User: The target is a DUF192 domain-containing protein from Basilea psittacipulmonis, possibly just one domain of it. Where does this 64-residue minibinder sit?

Target: MIRSEGKKMIKKWMKHFAEYIGSKNVWTLSLEDKVIDIEFATSLKSRCRGLMGRTIPQRLLLIPNCKCVHTFGMSCPLTIYALNSRLKICAKKDSLVPNRIWGSLHAQYILEVPTHLKITNEELRKIHRFIFTKIVGSKKEMMSYMEKEYESFKS

Starting binder: DDLEQMFLLLQAIRDAKNAGNKELFDKFSKNYEANKEAFKKGKKLKWTFTPKELEKMMEELAKQ

Folding the sequences together gives this model.
Amino acid sequence: MIRSEGKKMIKKWMKHFAEYIGSKNVWTLSLEDKVIDIEFATSLKSRCRGLMGRTIPQRLLLIPNCKCVHTFGMSCPLTIYALNSRLKICAKKDSLVPNRIWGSLHAQYILEVPTHLKITNEELRKIHRFIFTKIVGSKKEMMSYMEKEYESFKS
Amino acid sequence: DDLEQMFLLLQAIRDAKNAGNKELFDKFSKNYEANKEAFKKGKKLKWTFTPKELEKMMEELAKQ
Repeated sequence: MIRSEGKKMIKKWMKHFAEYIGSKNVWTLSLEDKVIDIEFATSLKSRCRGLMGRTIPQRLLLIPNCKCVHTFGMSCPLTIYALNSRLKICAKKDSLVPNRIWGSLHAQYILEVPTHLKITNEELRKIHRFIFTKIVGSKKEMMSYMEKEYESFKS
Repeated sequence: DDLEQMFLLLQAIRDAKNAGNKELFDKFSKNYEANKEAFKKGKKLKWTFTPKELEKMMEELAKQ
């Protein structure tokens, strides 16, 4: 019976997520040849609104506890990644045009990426690692993540 | 709270590296390393710069 361990881990991660994200919900991440912002949807308004109403969105948006998104009110296409409860990418919708709905049954998180940002697979791996660290929220795991990043800066 | 400040300091290190500012990189790194050791030992962390000061310096580094 596969029911309680995954739910317990998710509840723990959501609590830590709120503790670490509540004071700052937008983070800047340096990639190889660009700098991007990642916004974590921490309110019902931001979850429902998404990137809607922005002329040209310049941010990635992570929506926790979400299986389904819409593009009504969008000005540009989005590439959507669904992450399951183990934070593994389980579905992708490339270049979802405005005025559509898309979802994945196994999704636990949705990552919205404005298609014009041209995020490469290598860049996506760095973004994914960062998201994992923020969602996991464990102090030990957070320290381990920060040490890896720090060592990469020393070269 | 301490981890949030450590993470902000780490972001400042990244910004100094990207800007090529070795002086700030070294200052931020020294504070980060000292606080990493203090955290492991359960000791109180000490901050060379406040979060507000770090955010200002990061804005200036972004102009570089």

Model: It lies against a helical region near the target's C-terminus, including Met143, Met146, Tyr150 and Phe153. All structures and outcomes here are computed rather than measured, so real binding may differ. Each round is compared with the reference, the best design so far.

User: The first edit is I13V. Binder Ile13 packs against target Tyr150 and Phe153. What happens?

Model: It underperforms in silico, with no reliable pose. Valine is a carbon shorter and may cover those rings less well, at least in this starting sequence.

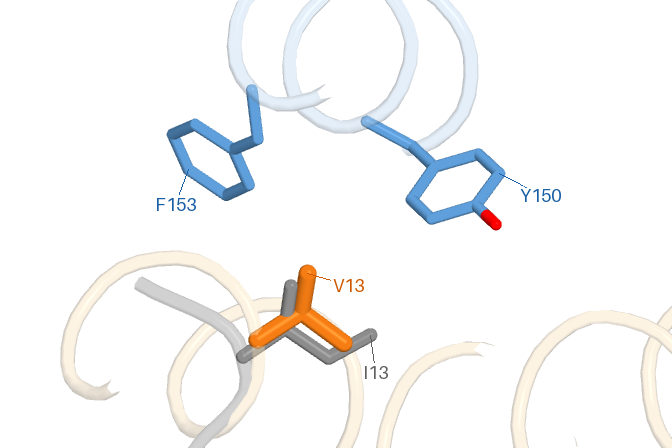
I13V overlaid on the earlier pose near Tyr150 and Phe153, with the old side chain gray, the new one orange and target residues blue. Only one of the repeated predictions is pictured each time, with dashes for its possible hydrogen bonds; the text counts only contacts that most of the models share.

User: What about E33F? Binder Glu33 touches and hydrogen-bonds to target Tyr150.

Model: This also underperforms in silico, and its placement is uncertain. Phenylalanine cannot make that hydrogen bond, which may be the cost.

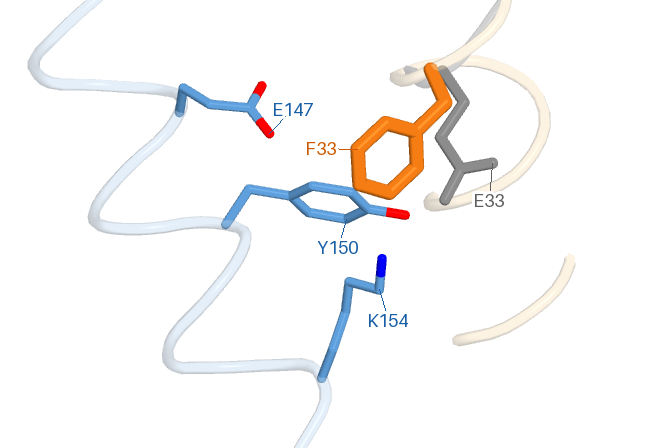
E33F overlaid on the earlier pose near target Glu147, Tyr150 and Lys154.

User: R14E reverses the charge of binder Arg14, which rests on target Phe153. How does it fare?

Model: It outperforms the starting design in silico and becomes the reference. Glu14 keeps the Phe153 contact and forms a salt bridge with target Lys88, so complementary charge probably helps. Binder Phe7 and Leu8 also reach target Arg129.

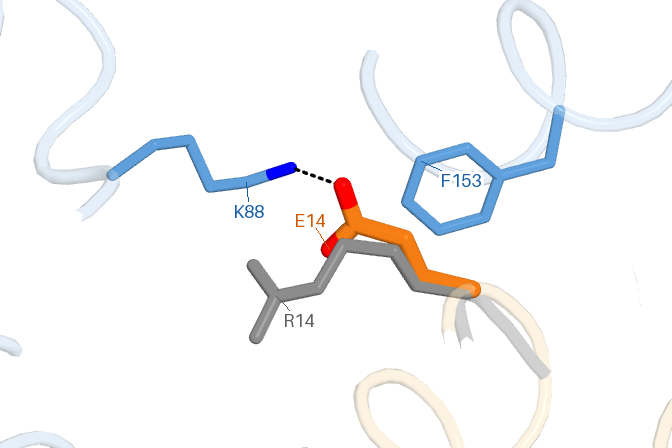
R14E beside target Lys88 and Phe153, with the old binder overlaid on the new pose.

User: And L3F? Binder Leu3 contacts target Lys139, Met142 and Met143.

Model: L3F outperforms the reference in silico and is kept. The ring packs against target Phe132, Met142 and Met146, plausibly filling this hydrophobic patch better. Binder Lys40 also gains a salt bridge to target Glu147.

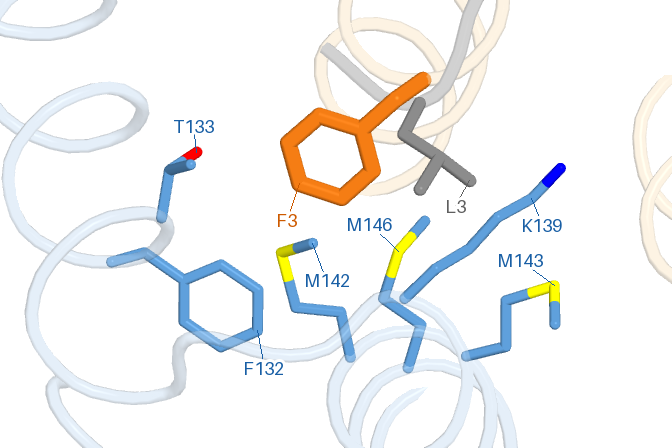
L3F among target Phe132, Met142, Met143 and Met146.

User: E55D shortens binder Glu55, which pairs with target Arg125 and touches the like-charged Glu122. Does that matter?

Model: Here the design underperforms in silico by a wide margin, with no dependable pose. Aspartate preserves the charge, and the contacts do not explain the drop.

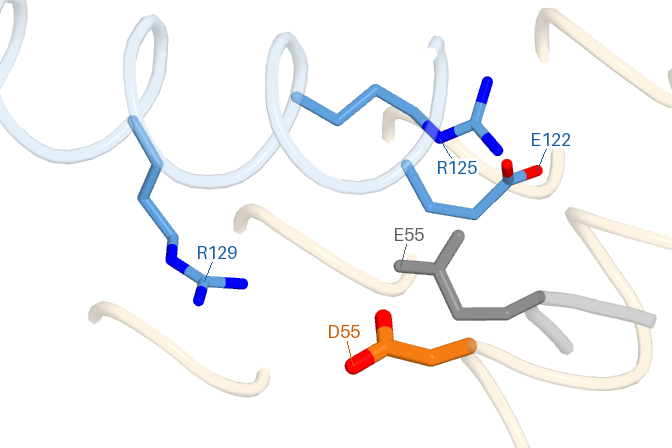
E55D near target Glu122, Arg125 and Arg129.

User: What does L10D do? Binder Leu10 sits against target Met146, Tyr150 and Phe153.

Model: It badly underperforms in silico, and the binder cannot be placed with confidence. Burying a charge among hydrophobic side chains is probably too costly.

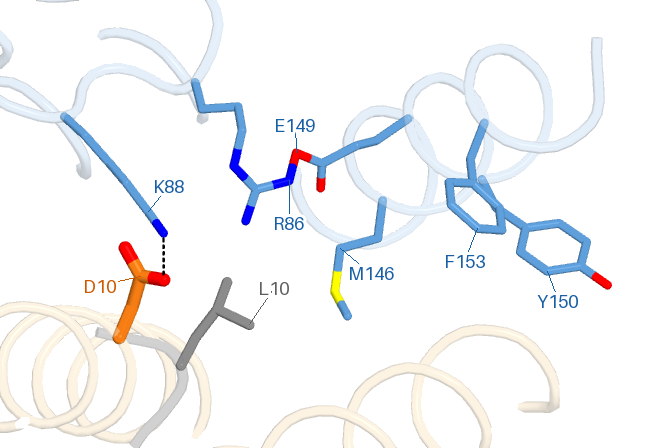
L10D near target Met146, Glu149, Tyr150 and Phe153.

User: Next come I13V, F39Y and E59D together. Binder Ile13 touches target Tyr150 and Phe153, Phe39 touches Met143, and Glu59 pairs with Arg125. What is the result?

Model: The combination outperforms the reference in silico, and all three edits carry forward. Each new residue keeps its predecessor's partners, while binder Phe3 trades target Phe132 for Met143. No single edit can take the credit, but Val13 is evidently tolerated in this setting.

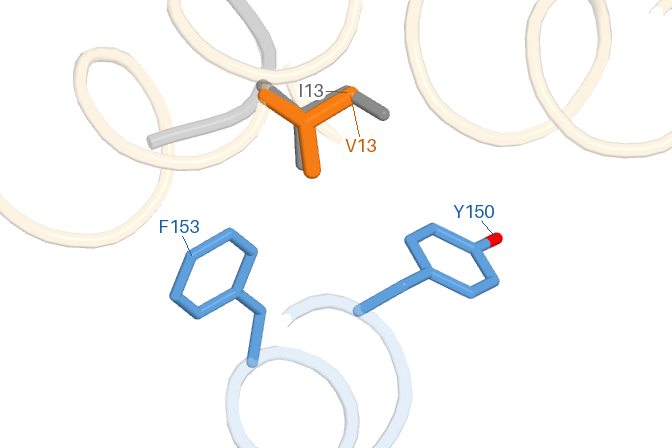
I13V beside target Tyr150 and Phe153.

User: How about E14M, F25M and Y39N? Binder Glu14 contacts target Lys88 and Phe153, Phe25 lies on Phe153 and Lys154, and Tyr39 on Met143.

Model: This set underperforms heavily in silico. The pose shifts, and binder Met14 touches target Met9, Glu149 and Phe153, without the Lys88 salt bridge. Binder Met25 only grazes Phe153, and Asn39 has no lasting contact. Any of these losses could contribute.

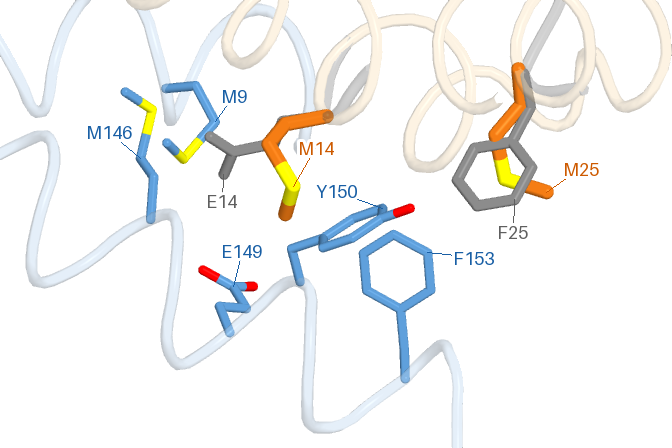
E14M and F25M near target Met9, Glu149 and Phe153, with the old binder overlaid on the new pose.

User: Binder Glu4 packs against target Arg129 and forms a salt bridge with it. What follows from E4W?

Model: The design underperforms sharply in silico. Tryptophan still touches Arg129 but cannot pair with its charge, and binder Leu8 and Gln11 lose contact with that arginine too. The glutamate may hold Arg129 in place for its neighbors.

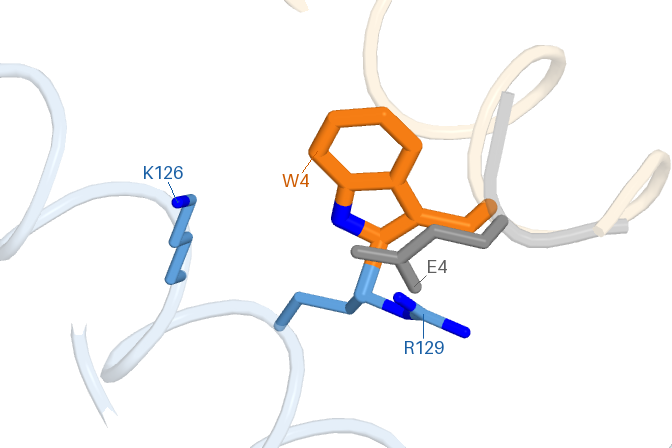
E4W near target Lys126 and Arg129.

User: And M6F with K40F? Binder Met6 touches target Met143, and Lys40 pairs with Glu147.

Model: The pair underperforms in silico. Binder Phe6 adds contact with target Met146, but Phe40 merely brushes Met143. The lost salt bridge may outweigh the added packing, though neither edit is tested alone.

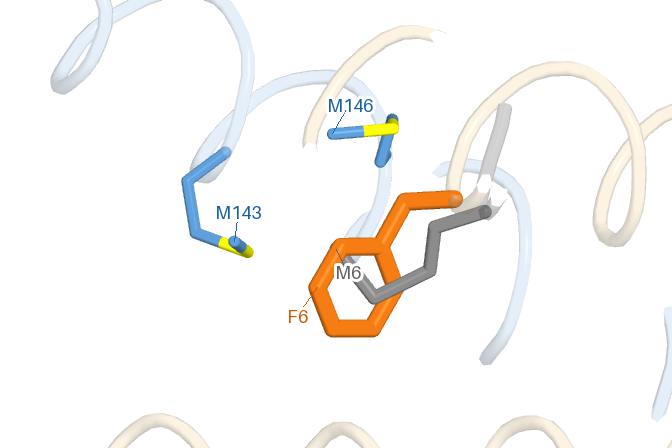
M6F beside target Met143 and Met146.

User: What about E4F, F7N and Y39K? Binder Glu4 pairs with target Arg129, Phe7 packs on Arg129, Phe132 and Met146, and Tyr39 on Met143.

Model: Together they underperform severely in silico, leaving no trustworthy pose. Removing a salt bridge while putting polar groups against hydrophobic surfaces is a likely cause, but the blame cannot be divided.

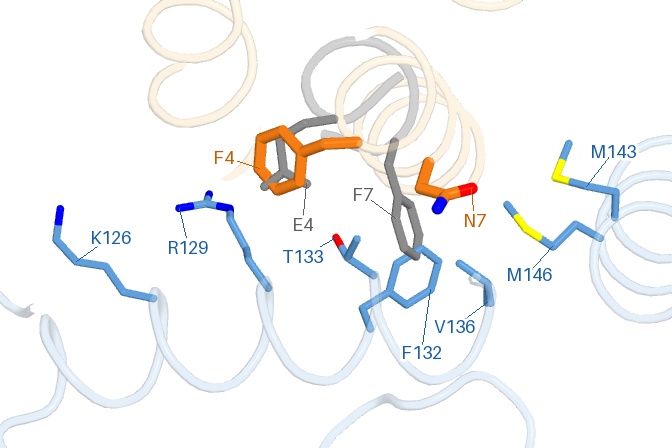
F7N and E4F near target Arg129, Phe132, Met143 and Met146.

User: E55D returns on the current reference, where binder Glu55 touches target Glu122 and has a salt bridge and backbone hydrogen bond with Arg125. What happens now?

Model: It roughly matches the reference in silico and is not adopted. Asp55 keeps those contacts and also packs against Arg125. Given its earlier result, the shorter acid's effect seems to depend on the surrounding sequence.

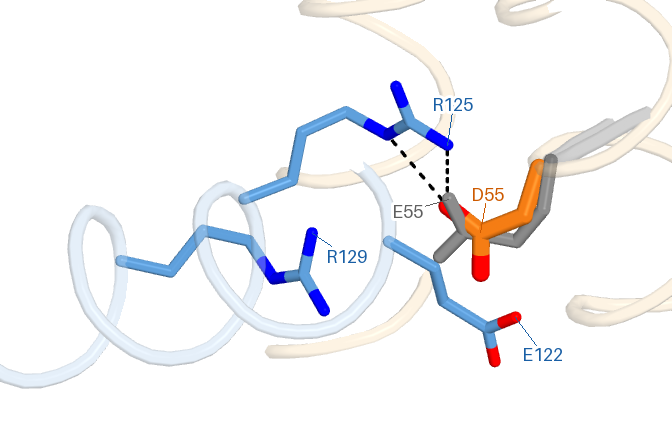
E55D beside target Glu122, Arg125 and Arg129.

User: Binder Ala34 has no consistent contact with the target. Does A34Q change anything?

Model: Performance in silico is about level, so the reference stays. Glutamine finds no steady partner either, suggesting this position lies outside the interface.

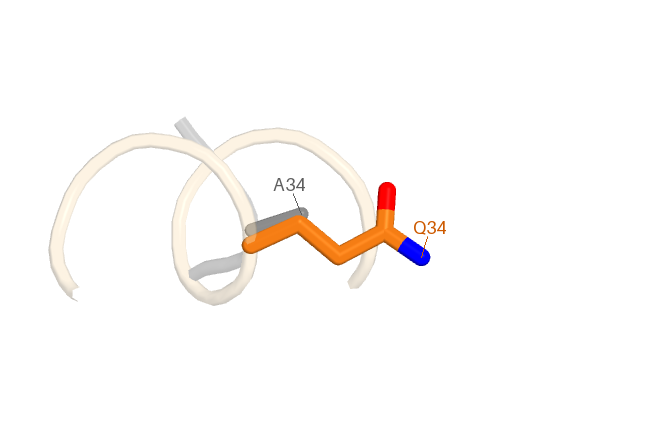
A34Q, with no target residue close enough to be drawn.

User: What if E4W comes with L8D? Binder Glu4 and Leu8 both touch target Arg129, Glu4 through a salt bridge.

Model: That design underperforms greatly in silico. Trp4 rests on Arg129 and Asp8 forms a salt bridge with it, but binder Gln11 leaves Arg129 for target Lys88, and Glu14 switches from Lys88 to target Arg86. An acid at position 8 apparently cannot stand in for Glu4 here.

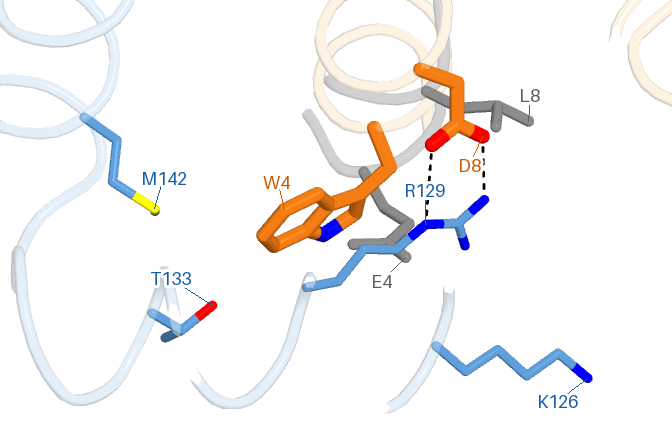
E4W and L8D near target Lys126, Arg129 and Thr133.

User: And F3R? Binder Phe3 packs against target Lys139, Met142, Met143 and Met146.

Model: F3R underperforms in silico. Arginine hydrogen-bonds to the backbone of target Thr133, Val136 and Gly137, but among the methionines it keeps only Met142. Binder Glu4 also loses its Arg129 salt bridge. The new polar contacts seem a poor trade for hydrophobic packing.

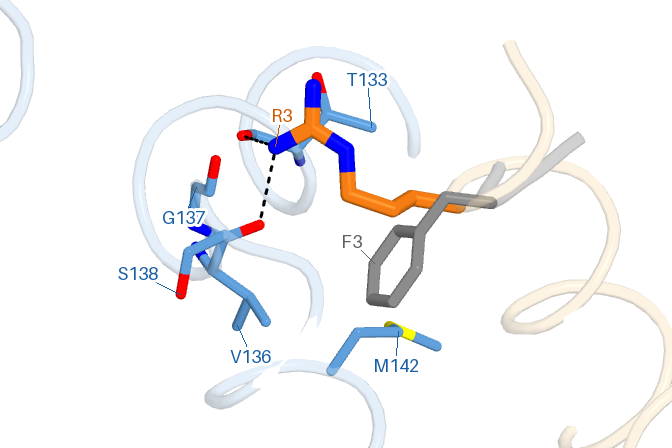
F3R near target Thr133, Val136, Gly137 and Met142, with the old binder overlaid on the new pose.

User: How do F7M and K36M fare? Binder Phe7 contacts target Arg129, Phe132 and Met146, while Lys36 only skims Met143 and Glu147.

Model: They outperform the reference in silico, and both are kept. Met7 retains the same partners, and Met36 lightly touches Met143 and Met146. Binder Gln11, Glu14 and Lys40 gain packing on target Arg125, Lys88 and Met143, respectively. Flexible methionines may let the helices settle closer, though the edits' contributions cannot be separated.

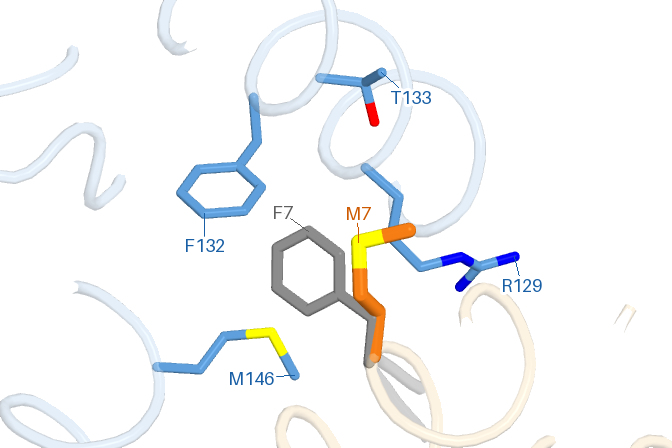
F7M beside target Arg129, Phe132 and Met146.

User: What about L8E and L10W? Binder Leu8 touches target Arg129, and Leu10 sits on Met146, Tyr150 and Phe153.

Model: In silico, this variant underperforms by a long way. The pose shifts, with binder Trp10 contacting target Tyr145, Met146, Glu149 and Phe153 but losing Tyr150. Binder Glu8 just grazes target Met9, and Glu4 loses Arg129. Tryptophan may be too bulky, although L8E could also contribute.

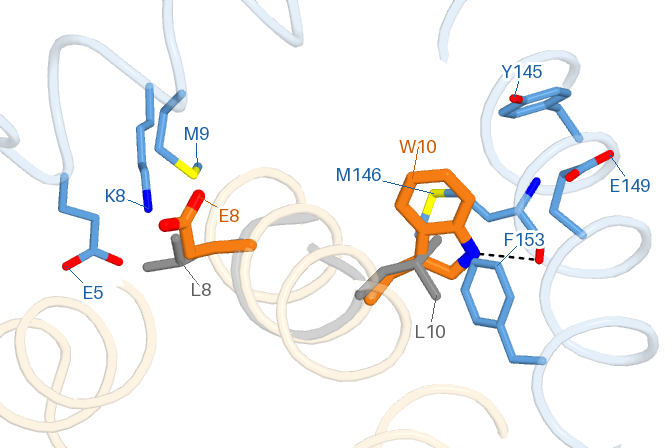
L10W and L8E near target Met9, Tyr145, Met146 and Phe153, with the old binder overlaid on the new pose.

User: Which design comes out best?

Model: The one carrying L3F, F7M, I13V, R14E, K36M, F39Y and E59D. It far outperforms the start in silico, with a confidently predicted interface.

Final binder: DDFEQMMLLLQAVEDAKNAGNKELFDKFSKNYEANMEAYKKGKKLKWTFTPKELEKMMDELAKQ

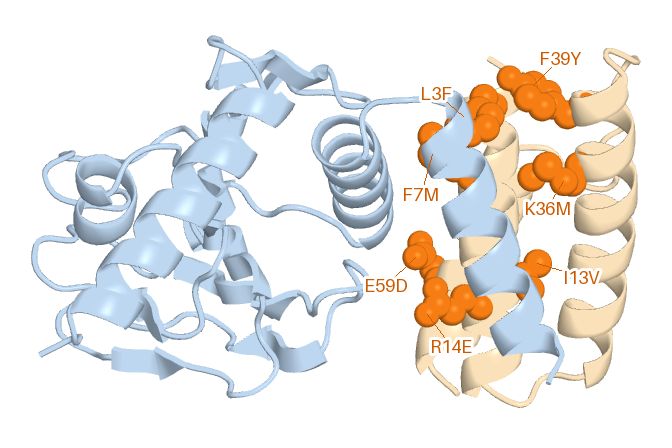
The final complex, with the target pale blue, the binder pale orange and side chains that differ from the start as orange spheres.

User: So what does this target want from a binder?

Model: The predictions favor a hydrophobic stripe along the binder's first helix. Phe3 covers target Met142, Met143 and Met146, Met7 meets Phe132 and Met146, and Leu10 and Val13 lie against Tyr150 and Phe153. From the second helix, aromatic Phe25, Tyr32 and Tyr39 pack on target Phe153, Tyr150 and Met143, respectively.

Around that core, they favor matched polar partners. Binder Glu4 and Gln11 engage target Arg129, Glu14 pairs with Lys88, Glu33 hydrogen-bonds to Tyr150, Lys40 pairs with Glu147, and acids at 55 and 59 meet Arg125.

They disfavor charge at binder positions 3 and 10, and aromatic rings in place of Glu4 or Glu33. With less certainty, since the edits come in groups, they also disfavor tryptophan at 10, acids at 8, asparagine at 7, asparagine or lysine at 39, and phenylalanine at 40. Conservative edits such as I13V and E55D need judging in each new sequence.